Reading mutations in a minibinder against a pyrophosphatase

The target is a pyrophosphatase from Actinomycetes: MEIAAAQREIETISRVYGRLFDVERTDDWLVLKLHEEVGELTQAFLNRSGRTRDRGLSAGEADDAVRAELADVLAHVLLLAERFGVDLDAALEDKWFQYRHLITDADRTDGPAA

The starting binder is: MSVIKQLVRVIYKYIEVVEDTTDIPIGRFLIGLIDAYAAVLRKLASKSTSKSDLKAARKVLKATEELKEEFDRNN

Backbone model:
């Protein structure tokens, strides 16, 4: 699924959710909701790495929690992009992909080792 | 939900993360972030006439101070 298609689908789902649960999706609410979801991701990350006092999750469940919170963070970034009329493909080109010329063939064979 | 109450929820989430973590450097970093959120909350509260919002703000700000004292005592 391309970024723009996911953005539209997430916006539609969020509008349905807002209607069903009486959520006013203001600009301020969306921005602060993203901050909250980053907190959820931070907690899941610390849990997965064994850096919390609460130990109720298997390794698989801890991985699932990180995956779920990453999806929530991404969904809220997409909601903000839709709200502000941002073309994320163009933004990524301007901020990240313009540096493609720095990538060497060696980087591509060793790329995911970060 | 008002901006004040949403920010209160944000602060409570980060308090929970600090209370849960055993990682001291990350906990200390997150306390710094909570202080930044609290500073914004104080500014918003100073302009508010909502008794409900002001009550929520005072409660979480007290929880922030208690968190910092507990963290320092244990670390």
């Amino acid at each position: 699924m391309e970024i723009a298609a996911a953005q539209r689908e997430i916006e539609t789902i969020s509008r349905v959710y807002g209607r069903l649960f009486d959520v006013e999706r203001t600009d301020d609410w969306l921005v602060l909701k993203l901050h909250e979801e980053v907190g959820e991701l931070t907690q899941a990350f610390l849990n997965r790495s064994g850096r919390t006092r609460d130990r109720g999750l298997s390794a698989g469940e801890a991985d699932d929690a990180v995956r779920a919170e990453l999806a929530d963070v991404l969904a809220h970034v997409l909601l903000l992009a839709e709200r502000f009329g941002v073309d994320l493909d163009a933004a990524l080109e301007d901020k990240w992909f313009q540096y493609r010329h720095l990538i060497t063939d060696a980087d591509r064979t060793d790329g995911p080792a970060a | 939900m008002s901006v004040i109450k949403q920010l209160v929820r944000v602060i409570y989430k980060y308090i929970e993360v600090v209370e849960d973590t055993t990682d001291i450097p990350i906990g200390r970093f997150l306390i710094g972030l909570i202080d930044a959120y609290a500073a914004v909350l104080r500014k918003l509260a100073s302009k508010s006439t909502s008794k409900s919002d002001l009550k929520a703000a005072r409660k979480v700000l007290k929880a922030t101070e208690e968190l910092k004292e507990e963290f320092d005592r244990n670390n």

Nothing here comes from a binding experiment; every structure and every effect is a prediction.

What happens if we make R9->F and T21->W in the binder? R9, in its first helix, forms a salt bridge with the target's E36, while T21, in the following loop, hydrogen-bonds to the target's R51 and R53. Predicted binding is far weaker, and no reliable bound arrangement emerges. Lost charge pairing or a crowded loop could be responsible.

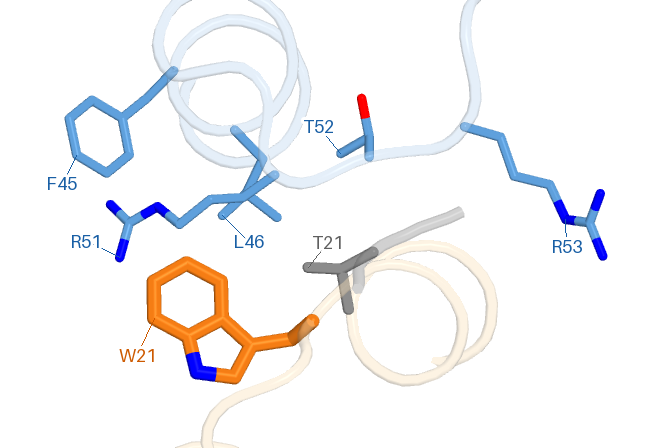
T21->W near target R51, T52 and R53, with the old side chain gray, the new one orange and target residues blue. The close-ups each come from a single predicted structure, whose polar contacts are dashed; a bond that most other predictions lack is treated as absent in the text.

What about V10->R with D20->E? In the first helix, V10 rests against the target's L32, H35 and E36, and D20 hydrogen-bonds to its Q43 and R53. This mutant is a much poorer predicted binder, with no trustworthy placement on the target. A long, charged arginine may not fit valine's niche, though D20->E could also matter.

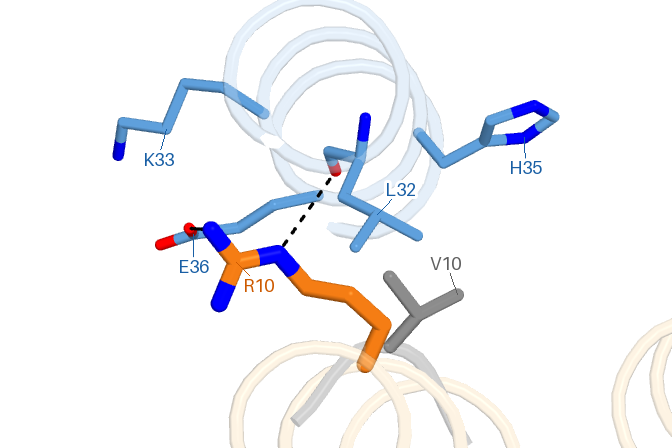
V10->R beside target L32, K33, H35 and E36.

How does the binder take V8->A and T22->W? V8 makes no lasting target contact, while the loop residue T22 bonds to the backbone of target R51 and touches R53. The mutant outperforms in silico and becomes the parent sequence. W22 keeps the backbone pairing with R51, adds a hydrogen bond to G50 and lies along G50 to T52. That closer fit to the target's loop plausibly helps, although the alanine's share is unknown.

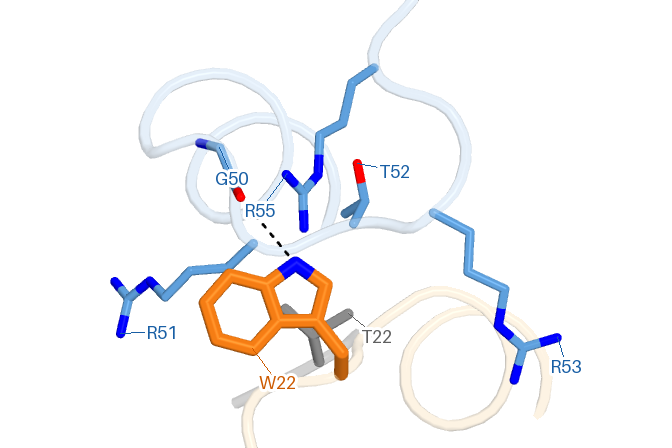
T22->W at the target loop containing G50, R51, T52 and R53.

Suppose we try K13->M and L30->F? K13 lies over the target's G39 and E40 and hydrogen-bonds to Q43; L30, in the second helix, touches target T42. The pair is predicted to weaken binding greatly. Both new residues stay in contact, but methionine cannot replace the bond to Q43 or offer a positive charge beside E40, which may explain the loss.

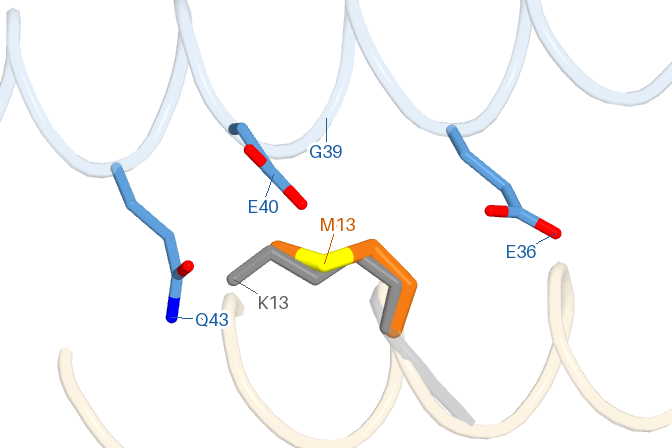
K13->M among target E36, G39, E40 and Q43.

What do Y14->W and W22->I bring? Y14, in the first helix, hydrogen-bonds to the target backbone at H35 and G39, and W22 covers target G50 to T52. This mutant is predicted to bind better, and both mutations are carried forward. W14 trades those bonds for contact with V38, G39 and T42, while I22 retains the backbone pairing with R51. Glycine leaves room on a helix surface, and the broad indole probably exploits it, but neither mutation is tested alone.

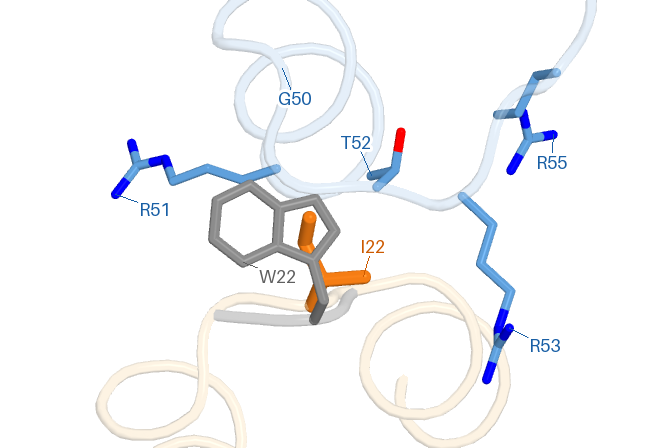
W22->I beside target G50, R51, T52 and R53.

Where do D20->S and I26->Q lead? In the parent sequence, D20 hydrogen-bonds to target Q43 and forms a salt bridge with R55, and I26, in the second helix, meets target L46. The mutant underperforms badly in silico. S20 loses both polar links, Q26 has no stable contact, and the binder's T21 and I22 let go of R51. Losing a hydrophobic contact while loosening the loop seems a likely cause.

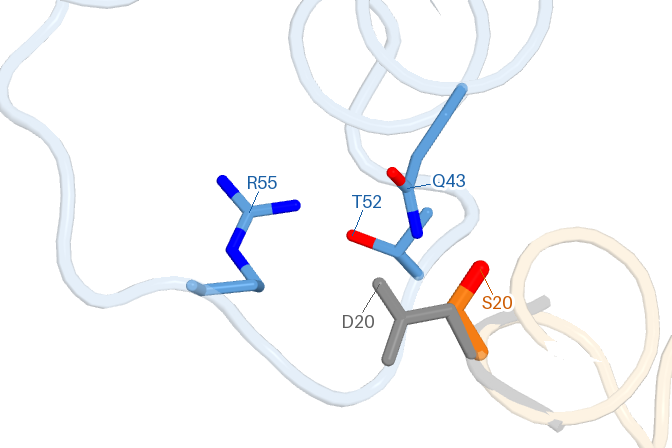
D20->S near target Q43, T52 and R55.

Now consider Q6->L, L7->M and Y37->Q: which way does it go? Binder Q6 touches the target's W29 and L32 and bonds to the W29 backbone, L7 grazes L32, and Y37, in the second helix, leans on and hydrogen-bonds to target H35. Predicted binding is much weaker. L6 and M7 keep similar neighbors, without the backbone bond, but Q37 and the binder's V10 both lose H35. That uncovered histidine is a reasonable suspect.

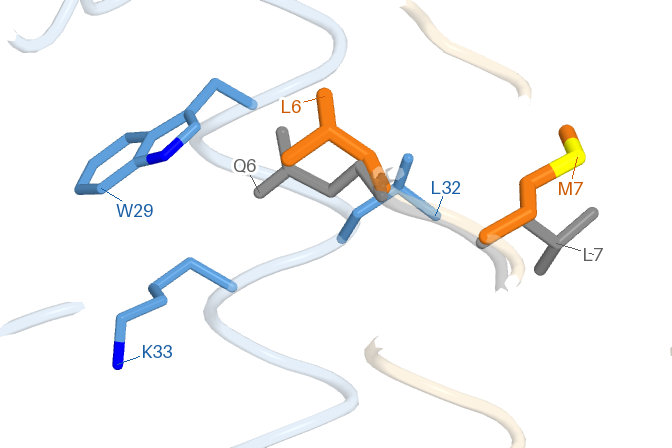
Q6->L and L7->M beside target W29, L32 and K33.

What should we expect from K13->E, V17->A and D20->H? Here K13 forms a salt bridge with target E40, V17 rests on target Q43, and D20 engages Q43 and R55. The trio is predicted to bind far worse. A17 still touches Q43, but E13 puts a negative charge beside E40, and H20 keeps only a backbone pairing with R53. Replacing attraction with repulsion probably contributes.

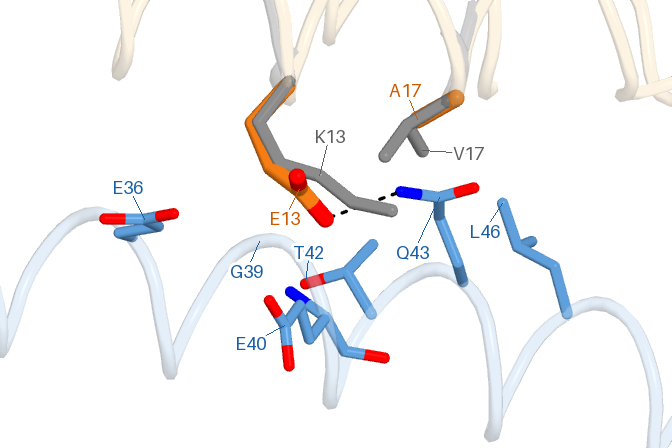
K13->E and V17->A facing target E36, G39, E40 and Q43.

How about Q6->M with E19->R? Q6 sits against the target's W29 and L32, while E19, at the end of the first helix, has a backbone hydrogen bond to target R53. Predicted binding is essentially unchanged, so the parent sequence stays. M6 gives up the bond to W29 but reaches D28, perhaps an even trade. R19 keeps the link to R53, as one might expect of a backbone interaction.

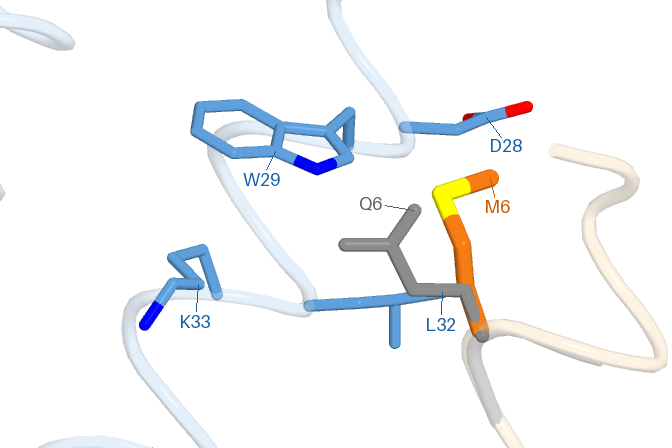
Q6->M beside target D28, W29, L32 and K33.

What follows from V17->E and I26->V? The binder's V17 touches target Q43, and its I26 touches L46. The result is a far poorer predicted binder. V26 still reaches L46, while E17 lies against G39, T42 and Q43, and the binder's K13 loses G39. Partly burying a carboxylate is probably costly, even when it touches more residues.

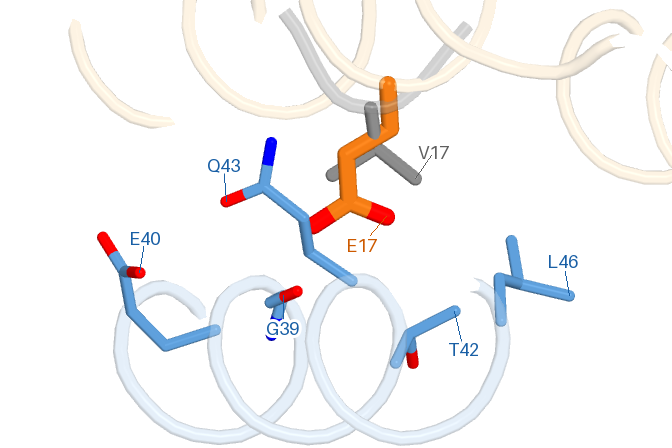
V17->E near target G39, E40, T42 and Q43.

What do you make of Q6->E and K13->R? Q6 contacts target W29 and L32; K13 spans target E36, G39 and E40, with polar links to E40 and Q43. The mutant performs about the same in silico and is not kept. E6 retains only W29, though the binder's L7 settles onto L32. R13 reproduces lysine's contacts, suggesting that either long, positive side chain can serve.

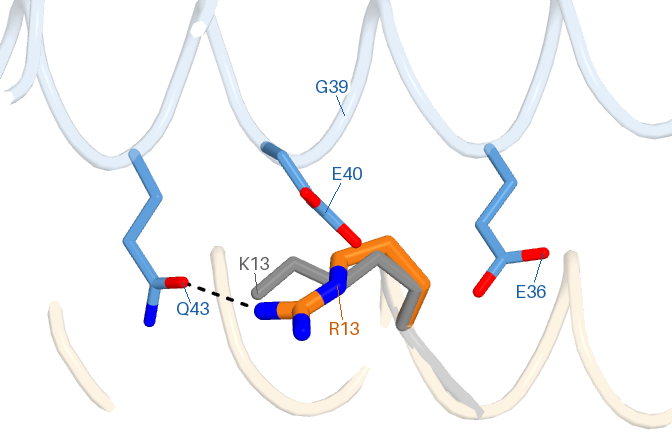
K13->R facing target E36, G39, E40 and Q43.

And Q6->A, E16->S and T21->V? Q6 lies on target W29 and L32, E16 only brushes target Q43 and R55, and T21 bonds to the backbone of target R51. Predicted binding is weaker. A6 no longer reaches W29, S16 remains marginal, V21 loses the hydrogen bond, and the binder's D23 drops its salt bridge to R51. Valine lacks threonine's hydroxyl, which may unsettle the loop, though the shorter residue 6 could also count.

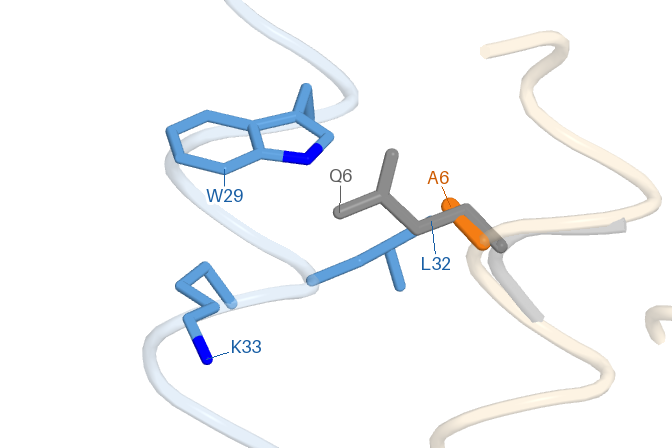
Q6->A near target W29, L32 and K33.

What if Q6->A accompanies K13->R? Again, Q6 touches the target's W29 and L32, and K13 engages its E40 and Q43. This combination is predicted to bind worse. R13 preserves the contacts, but A6 touches only L32. The mutant differs from the Q6->E, K13->R mutant at position 6 alone, so the drop points to alanine, probably because it leaves W29 uncovered.

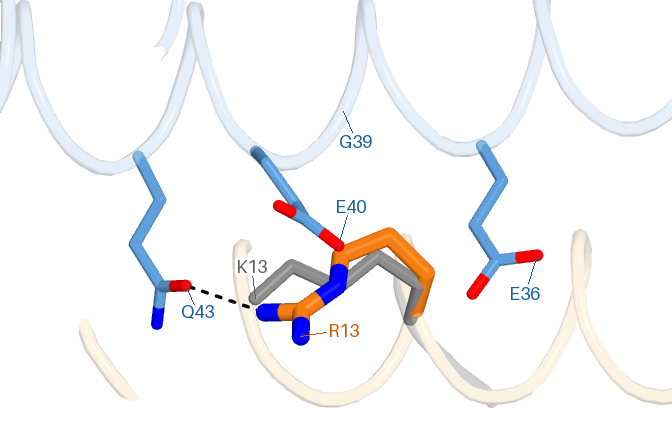
K13->R with target E36, G39, E40 and Q43.

How do Q6->M, E16->Q and T21->D fare together? Q6 meets target W29 and L32, E16 skims Q43 and R55, and T21 holds the R51 backbone. They are predicted to weaken binding severely, leaving no dependable model of the complex. Since M6 was tolerated earlier, suspicion falls on the other two, especially an aspartate in a loop that already carries the binder's acidic D20 and D23.

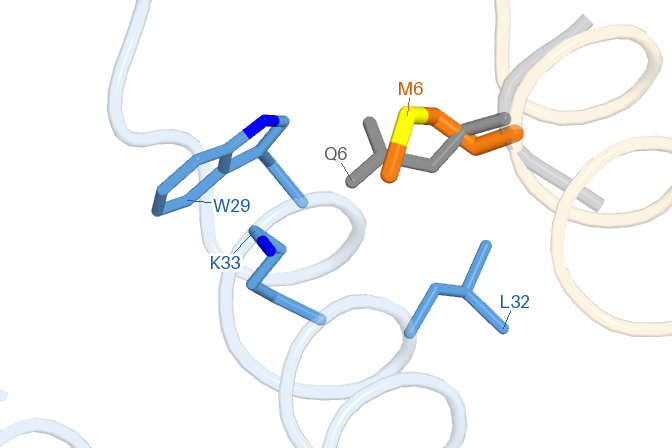
Q6->M near target W29, L32 and K33.

What comes of L7->Y and E16->Q? Both sit at the fringe, L7 just reaching target L32 and E16 just reaching Q43 and R55. The mutant underperforms in silico. Y7 makes fuller contact with L32, and Q16 still brushes Q43. The contacts offer no clear explanation.

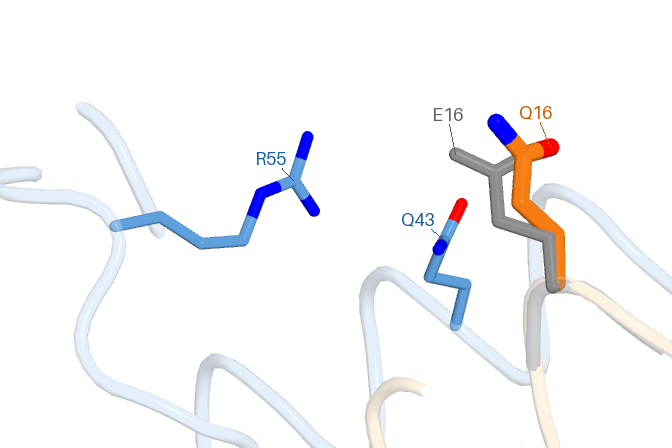
E16->Q near target Q43 and R55.

Where do Q6->M, E19->W and E70->D take us? Q6 touches target W29 and L32, E19 bonds through its backbone to target R53, and E70, in the third helix, has no regular target contact. Predicted binding is stronger, and this becomes the parent sequence. M6 lies across W29, L32 and K33, W19 keeps the backbone bond, and the binder's R9 adds close contact with E36. Methionine suits that largely nonpolar patch, but it brought no gain alongside R19, so it cannot simply take the credit. The contacts do not reveal what W19 or D70 adds.

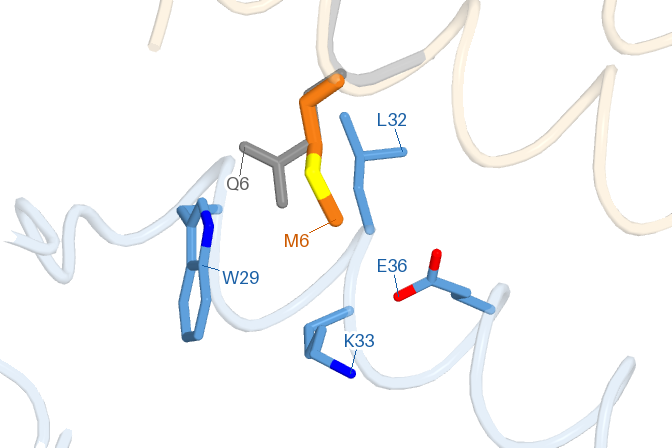
Q6->M beside target W29, L32, K33 and E36.

What is the effect of R9->K, D23->S and I26->Y? Binder R9 forms a salt bridge with target E36, the loop residue D23 forms one with target R51, and I26 rests on L46. The mutant is predicted to bind much worse. Both salt bridges vanish, and Y26 only grazes F45 and L46. These losses probably add up; even lysine's matching charge does not preserve arginine's interaction here.

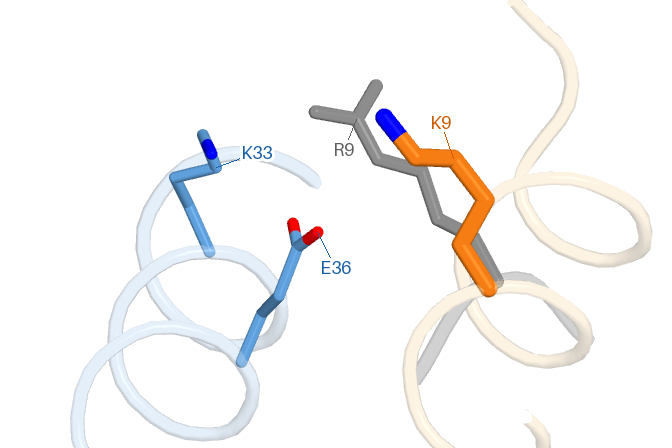
R9->K near target K33 and E36.

The best design, a far better predicted binder than the start, carries Q6->M, V8->A, Y14->W, E19->W, T22->I and E70->D: MSVIKMLARVIYKWIEVVWDTIDIPIGRFLIGLIDAYAAVLRKLASKSTSKSDLKAARKVLKATEELKEDFDRNN

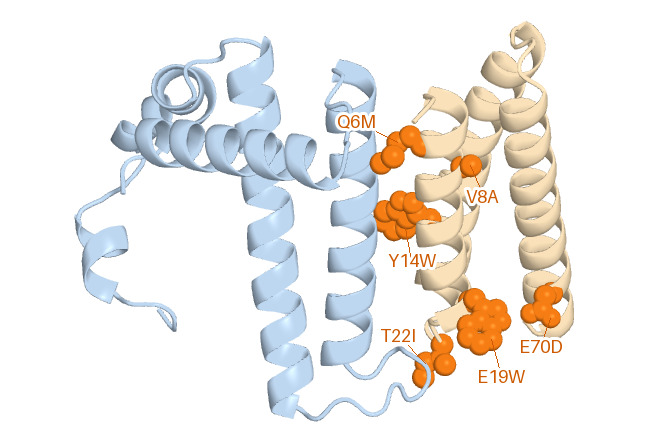
The final complex, with the target pale blue, the binder pale orange and side chains that differ from the start as orange spheres.

So what does this target want? With the caution that mutations came in groups, the predictions favor a first helix that follows the target's helix: a side chain at binder position 6 long enough to reach W29, compact valines at 10 and 17, and tryptophan at 14 over V38, G39 and T42. They favor arginine at 9 for target E36, and lysine or arginine at 13 for E40 and Q43. In and around the binder's loop, they favor D20, T21 and D23, with backbone pairing from 20 and 22 to target R53 and R51. From the second helix, they favor I26 against target L46 and Y37 against H35. The changes to avoid, on these predictions, are alanine at 6, charge at 10 or 17, loss of the positive charge at 13, and replacements that break the hold on R51.